# Antibody Fv design against a Rhodocyclales glutaredoxin family protein

Target sequence: MAALRVLIHEWCHLCHDLLTDLAPVARELELSVEVVDLAGEPELEARWGEFVPVVMAGDKALCHYHLDADAVRAHFRNFR

Starting Fv: VH: EVQLVESGGGLVQPGGSLRLSCAASGFTFSRSGMTWVRQAPGKGLEWVSVIDSDGDTDYADSVKGRFTISRHNSKNTLFLQMNSLRAEDTAVYYCARDIAPGVWSVWGQGTTVTVSS VL: DIQMTQSPSSLSASVGDRVTITCRASQSIGDDLNWYQQKPGKAPKLLIFASVFRFTGAPSRFSGSGSGTDFTLTISSLQPEDFATYYCQQNDEGSPVTFGQGTKLEIK

This is the structural model for those sequences.
Amino acid sequence: MAALRVLIHEWCHLCHDLLTDLAPVARELELSVEVVDLAGEPELEARWGEFVPVVMAGDKALCHYHLDADAVRAHFRNFR
Amino acid sequence: EVQLVESGGGLVQPGGSLRLSCAASGFTFSRSGMTWVRQAPGKGLEWVSVIDSDGDTDYADSVKGRFTISRHNSKNTLFLQMNSLRAEDTAVYYCARDIAPGVWSVWGQGTTVTVSS
Amino acid sequence: DIQMTQSPSSLSASVGDRVTITCRASQSIGDDLNWYQQKPGKAPKLLIFASVFRFTGAPSRFSGSGSGTDFTLTISSLQPEDFATYYCQQNDEGSPVTFGQGTKLEIK
């Protein structure tokens, strides 16, 4: 199953809002979503902390701060 | 890297008092909500109390008026003051870090409180 | 208060089995349902939050589903390290947090 990772901080309103918006898109596209709390990830915190929440497919950031559903759909439409 | 370590458990008589501590490391403690959850021997999990980053608190009905949650942000420490202890308070007490209200991403290993005559 | 009822209370299964555990809330809690794994003598570990989001560190064989009152935790292919007790827990606003009674998953 194709997968997304979402990088978050604790007590993050933008993160909550993005995950709420992502849930129906992930169901539509049958994507598994893993959520990563950056507190336990010092390398990811250094690289991505200022952009949280970040929606990742592998190492590629598809969007940040707010969900870009079209970017997510476009990415997985091109998977073979 | 994120760690929570409870201490202060022990044997106490009914009506007695006990103060639990939870030492935190590996995250910005002052920005996290913190929670106590307990588990009686052979039983399930029971939420006890929460304190948010602003210091607002809430308690389970079973402990209201007897337990007080508090935090000392400069020492990265969470506390639970337990007064008027009863046999039914016997449990392992866990501290936990809230990643969001009521979602507990990291737990300590627990400290045991036994209330017995 | 919102009562959380897990089913079954205990379950025996073999390595490789697909396992499903259910959790029912006494009133609608939207998606405010979390799943924890607890091994004997250890603290609980967060697996799933908000019904469907897998927290990092939880293996990809774990998935959650449901909304409203009926929720499911699924293990797609049971591994030896998955024998544990599983708890659902609701965090719906306006109500005290409550847990299900637990589901003990044992080796067959």

The site on this glutaredoxin family protein spans a loop bearing Glu10 and Trp11, neighboring Ile8, a helical stretch from Cys15 to Arg27, and a strand from Ser32 to Asp37. In the starting Fv, CDR-H3 meets the loop, while CDR-L2 pairs backbone to backbone with the strand and leans against the helix.

Binder residues are marked HC (heavy chain) or LC (light chain) and numbered sequentially along each chain; unmarked residues belong to the target. All structures and outcomes here are computed predictions, untested by experiment. The starting Fv is the first lead.

## 1. HC D98E/P101A, LC R54G

HC Asp98 and HC Pro101 rest against Trp11, and LC Arg54 forms a salt bridge with Glu34. As far as predicted binding goes, these edits are strongly detrimental. LC Gly54 keeps the backbone pairing with Val33 and Val35, but the salt bridge disappears and both HC positions leave Trp11. Any of these losses may contribute.

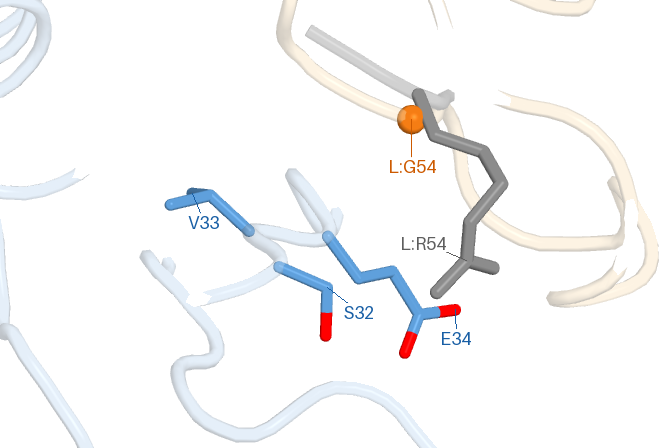
LC R54G beside Ser32, Val33 and Glu34, with the old side chain gray, the new residue orange and the target blue. These views use one predicted model apiece and draw its polar contacts as dashes; the text goes by what most predictions agree on, which may be fewer bonds.

## 2. HC G26K/F27K/I99V

HC Gly26 and HC Phe27 graze Ala39, while HC Ile99 fits against Ile8, Glu10 and Asp37. In the current lead, these edits seem very unfavorable to modelled binding. The shorter HC Val99 no longer reaches Ile8 or Asp37, and HC Arg97 loses its salt bridge to Asp37. Poorer packing is a plausible cause, though the lysines may also matter.

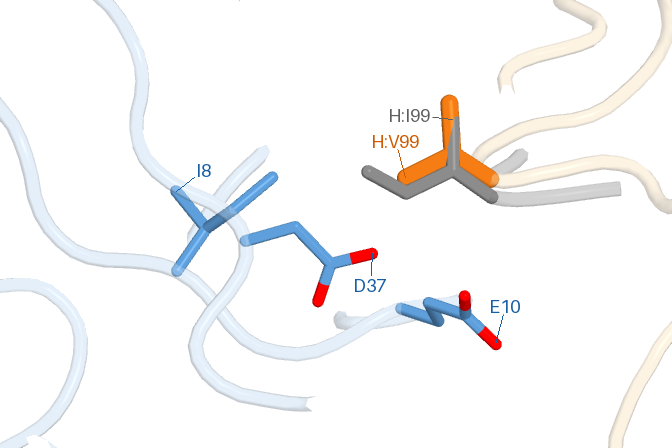
HC I99V with Ile8, Glu10 and Asp37.

## 3. HC S32Y/I99M, LC R54N

HC Ser32 hydrogen-bonds to Glu10, HC Ile99 adjoins the same residue, and LC Arg54 pairs with Glu34. The changes sharply decrease predicted affinity. The Fv cannot be placed reliably on the target, so contacts offer no explanation.

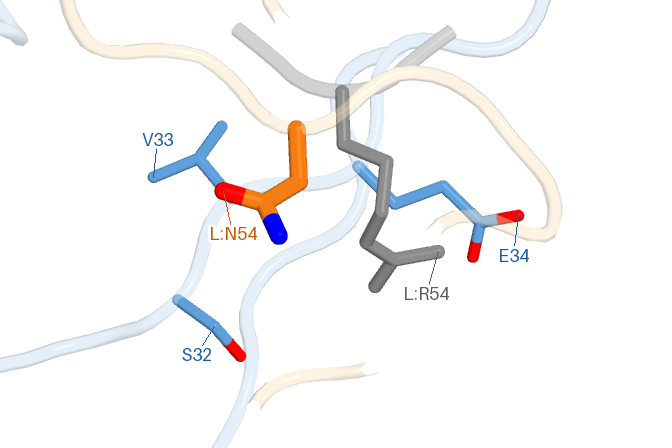
LC R54N near Ser32, Val33 and Glu34.

## 4. HC A100F

HC Ala100, in CDR-H3, only brushes Trp11. For predicted binding, the edit is beneficial, and this variant becomes the current lead. HC Phe100 settles against Ile8, Cys15, His16 and Leu19, probably covering a largely hydrophobic patch beyond alanine's reach.

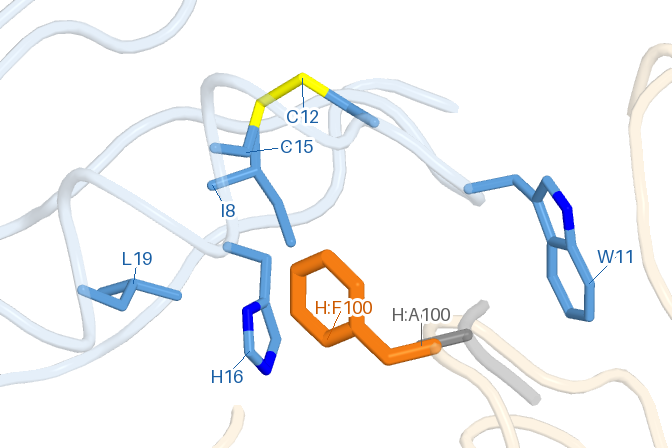
HC A100F among Ile8, Trp11, Cys15, His16 and Leu19.

## 5. HC I99V, LC F49Y/F53H

HC Ile99 contacts Ile8, Glu10 and Asp37; framework LC Phe49 and CDR-L2's LC Phe53 both cover Leu19 and Val35. The combination appears highly unfavorable to computed binding. LC Tyr49 hydrogen-bonds to His16, and LC His53 to the Leu19 backbone. These bonds apparently cannot offset the losses: HC Val99 again misses Ile8 and Asp37, the new rings cover less hydrophobic surface, and LC Asp31 loses a salt bridge to Arg27.

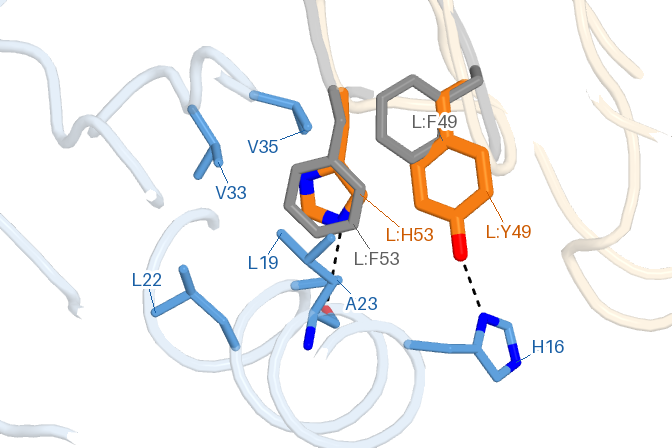
LC F49Y/F53H with His16, Leu19, Leu22 and Val35.

## 6. HC S32I/I99N, LC T56N

HC Ser32 now only skims the loop, HC Ile99 bonds to the Trp11 backbone, and LC Thr56 hydrogen-bonds to Glu34. The edits decrease expected affinity. HC Ile32 meets Trp11, and LC Asn56 trades Glu34 for the Asp37 backbone. HC Asn99 bonds to Glu10 but gives up Ile8, Asp37 and Trp11, suggesting that this position prefers a larger, nonpolar side chain.

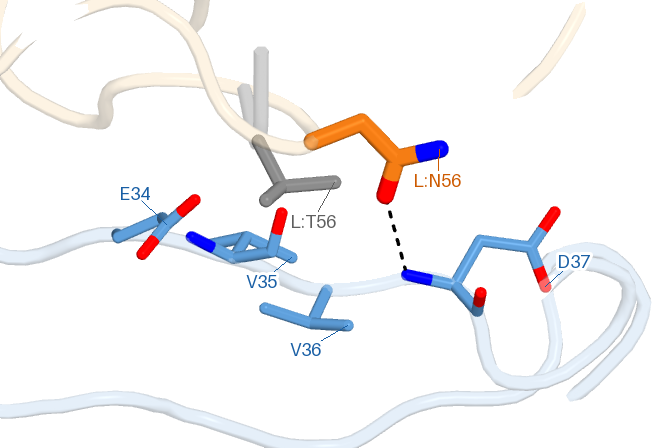
LC T56N along Glu34, Val35, Val36 and Asp37.

## 7. LC F53L

LC Phe53 lies between helix and strand, touching Leu19, Leu22, Ala23, Val33 and Val35. The edit is detrimental to predicted binding. LC Leu53 loses Leu22 and Ala23, although LC Val52 picks up the latter. A ring probably spans this surface better.

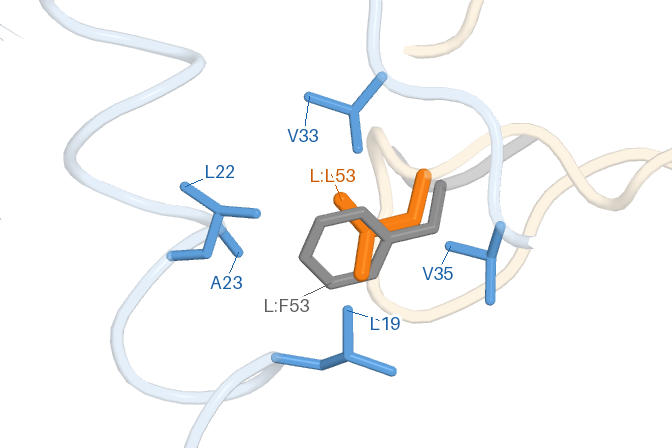
LC F53L with Leu19, Leu22, Ala23, Val33 and Val35.

## 8. HC G26R

HC Gly26, in CDR-H1, makes glancing contact with Ala39. Placed in the current lead, the edit seems largely inconsequential for modelled binding, and it is not kept. The arginine finds no lasting partner, consistent with a peripheral position.

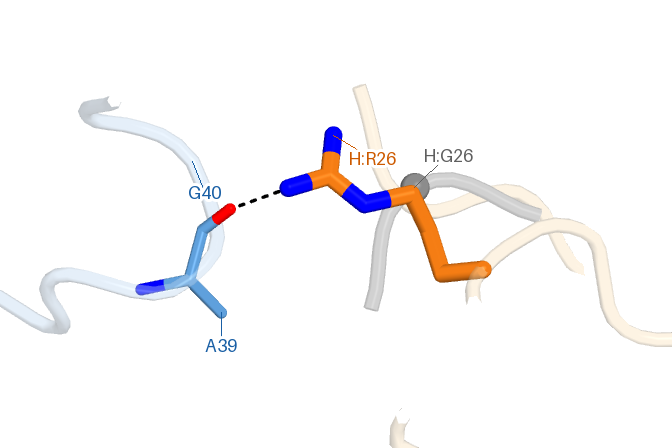
HC G26R near Ala39 and Gly40.

## 9. HC I99L, LC F53Y/F55L

HC Ile99 sits against Ile8, Glu10 and Asp37, LC Phe53 bridges helix and strand, and LC Phe55 touches Asp37. Together the edits increase predicted affinity, and all enter the current lead.

HC Leu99 preserves isoleucine's contacts, while LC Leu55 leaves Asp37. LC Tyr53 retains most of the ring's packing and adds hydrogen bonds to the backbone of Leu19 and Ala23. Its hydroxyl may help, but no edit is isolated, and HC Ser53 also gains a bond to Trp11.

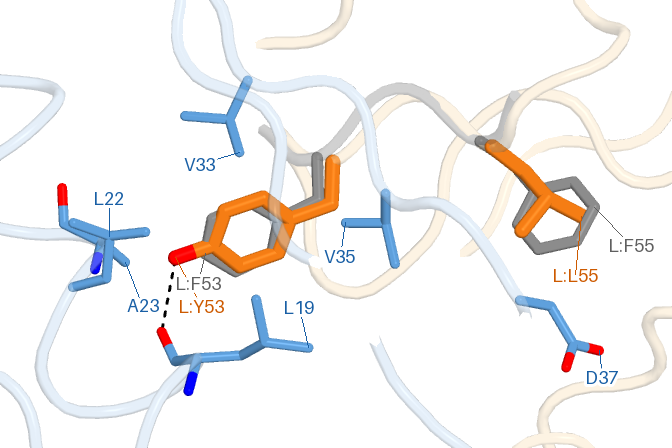
LC F53Y/F55L with Leu19, Ala23, Val35 and Asp37.

## 10. HC R31S/G33Y/F100H

HC Arg31 and HC Gly33 lightly touch Trp11, and HC Phe100 covers the patch between Ile8 and Leu19. For computed binding, this set is severely detrimental. HC Tyr33 gains contact with Trp11, but HC Asp52 and HC Ser53 lose theirs. HC His100 holds only His16, so a smaller, more polar ring likely suits the patch poorly.

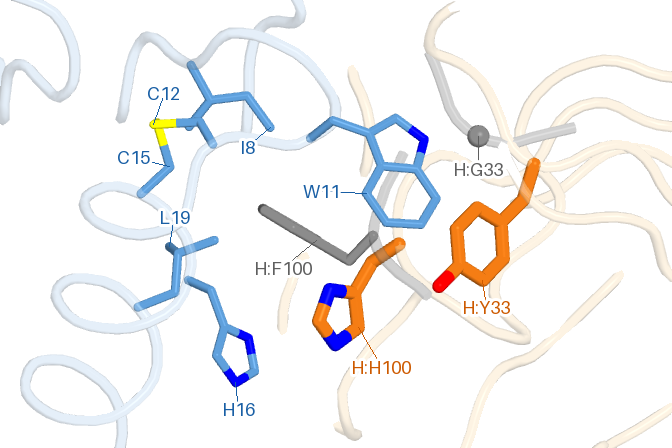
HC G33Y/F100H with Ile8, Trp11, Cys15, His16 and Leu19.

## 11. HC G33V/P101R, LC V52I

HC Gly33 grazes Trp11, HC Pro101 rests on it, and LC Val52 just reaches Arg27 and Val33. The edits appear favorable to predicted binding and are carried forward. HC Val33 and HC Arg101 both contact Trp11, and LC Ile52 lies against Ala23 and Arg27. The added packing may outweigh the hydrogen bonds lost from HC Ser32 and HC Ser53.

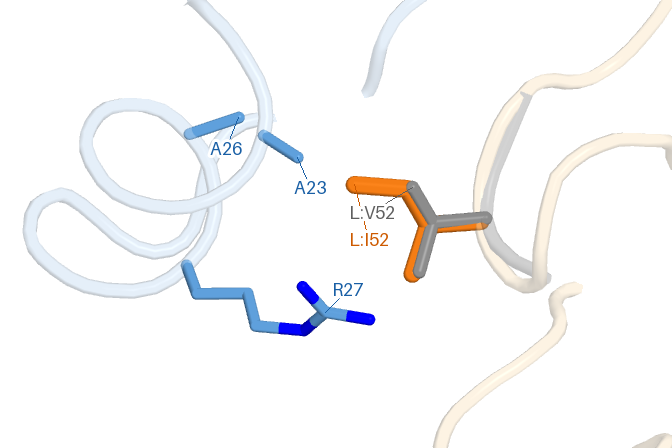
LC V52I beside Ala23, Ala26 and Arg27.

## 12. HC G26R/F100N, LC D31W

HC Gly26 has no regular partner, HC Phe100 fills the hydrophobic patch, and LC Asp31 pairs with Arg27. The changes greatly decrease modelled affinity. HC Arg26 stays free, HC Asn100 largely vacates the patch, and LC Trp31 replaces the salt bridge with packing against Ala23 and Arg27. Since HC G26R alone was about neutral, the other edits are the likelier causes.

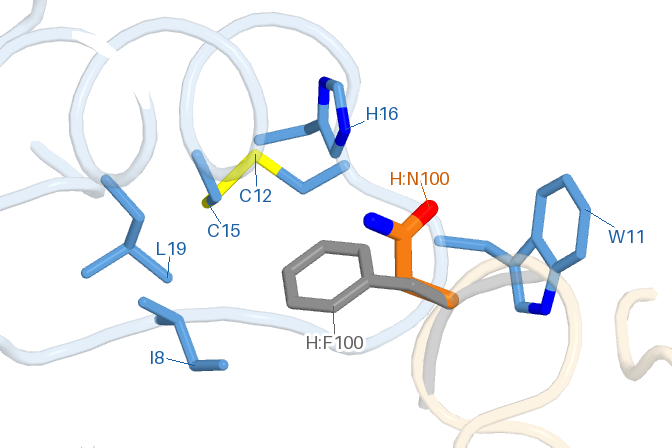
HC F100N among Ile8, Trp11, Cys15, His16 and Leu19.

## 13. LC L55F

LC Leu55 makes marginal contact with Val35. As far as predicted binding goes, this reversion is roughly neutral, and the current lead keeps leucine. LC Phe55 regains Asp37 to little effect, hinting that variant 9 owed its gain to its other edits.

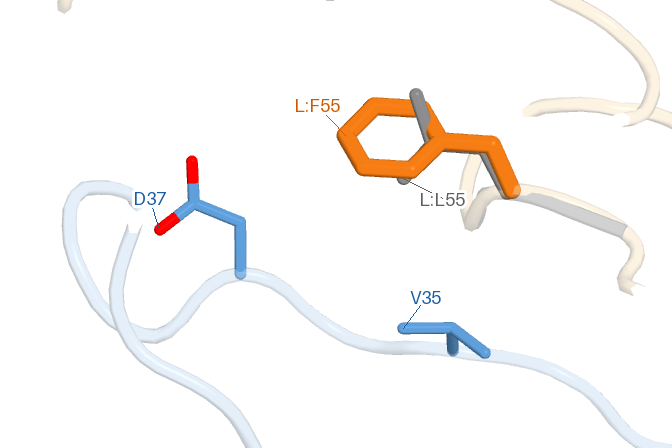
LC L55F with Val35 and Asp37.

## 14. HC V33T/F100M, LC I52N

HC Val33 contacts Trp11, HC Phe100 occupies its patch, and LC Ile52 meets Ala23 and Arg27. These edits seem unfavorable to computed binding. HC Thr33 keeps Trp11, but HC Met100 only skims the patch. LC Asn52 leaves the helix, and Arg27 loses its bonds to LC Asp31 and LC Gly66. Loosening in either region could be responsible.

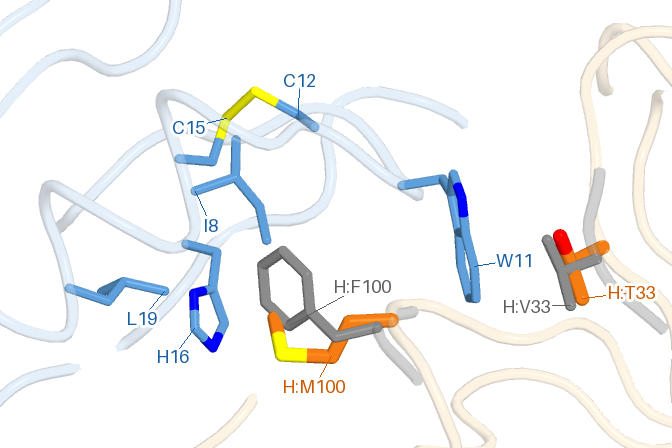
HC V33T/F100M with Ile8, Trp11, His16 and Leu19.

## 15. HC L99I, LC Y53W/R54P

HC Leu99 holds the loop, LC Tyr53 bonds to the helix, and LC Arg54 pairs with the strand backbone. The edits lower expected affinity drastically, and no dependable bound arrangement emerges. Proline lacks a backbone NH and could disrupt strand pairing, while tryptophan may be too bulky, but both ideas are conjecture.

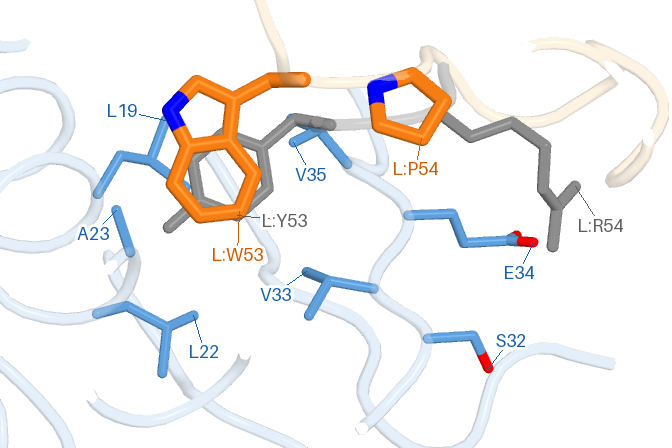
LC Y53W/R54P with Leu19, Ala23, Val33, Glu34 and Val35.

## 16. HC L99I/R101D, LC Y53R

HC Leu99 and HC Arg101 engage Trp11, and LC Tyr53 covers Leu19, Ala23, Val33 and Val35. The set is strongly detrimental to predicted binding, with a placement too uncertain to reveal contacts. Earlier leads accommodated HC Ile99, so suspicion falls on the charge reversal and on an arginine facing nonpolar surface.

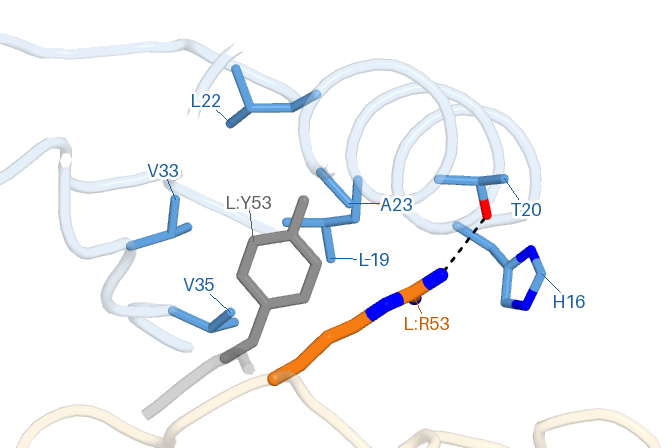
LC Y53R near Leu19, Leu22, Ala23, Val33 and Val35.

## The final lead

Variant 11 is the best overall, with far better predicted binding than the start. It carries HC G33V/I99L/A100F/P101R and LC V52I/F53Y/F55L.

Final Fv: VH: EVQLVESGGGLVQPGGSLRLSCAASGFTFSRSVMTWVRQAPGKGLEWVSVIDSDGDTDYADSVKGRFTISRHNSKNTLFLQMNSLRAEDTAVYYCARDLFRGVWSVWGQGTTVTVSS VL: DIQMTQSPSSLSASVGDRVTITCRASQSIGDDLNWYQQKPGKAPKLLIFASIYRLTGAPSRFSGSGSGTDFTLTISSLQPEDFATYYCQQNDEGSPVTFGQGTKLEIK

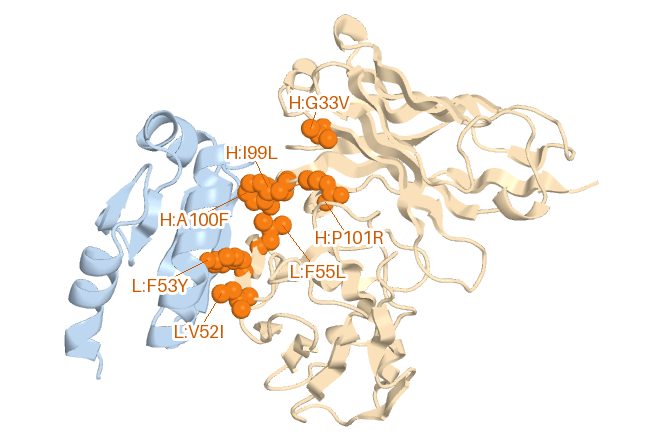
The final complex, with the target pale blue, the binder pale orange and side chains that differ from the start as orange spheres.

## What this target wants

The predictions favor hydrophobic packing framed by backbone hydrogen bonds. Single edits support phenylalanine at HC 100, against Ile8 and the helix, and an aromatic ring at LC 53, where tyrosine can also bond to the helix backbone. Combined edits suggest leucine or isoleucine at HC 99, a compact side chain such as valine at HC 33 beside Trp11, and isoleucine at LC 52.

The favored interface also keeps LC Arg54 and LC Thr56 paired with the target strand, HC Arg97 opposite Glu10 and Asp37, and LC Asp31 opposite Arg27. HC 26 and LC 55 appear more permissive.

The predictions argue against smaller or polar residues at HC 99 and HC 100, and against leucine at LC 53. More tentatively, they discourage a charge at LC 53, an acid at HC 101, and replacing LC Arg54.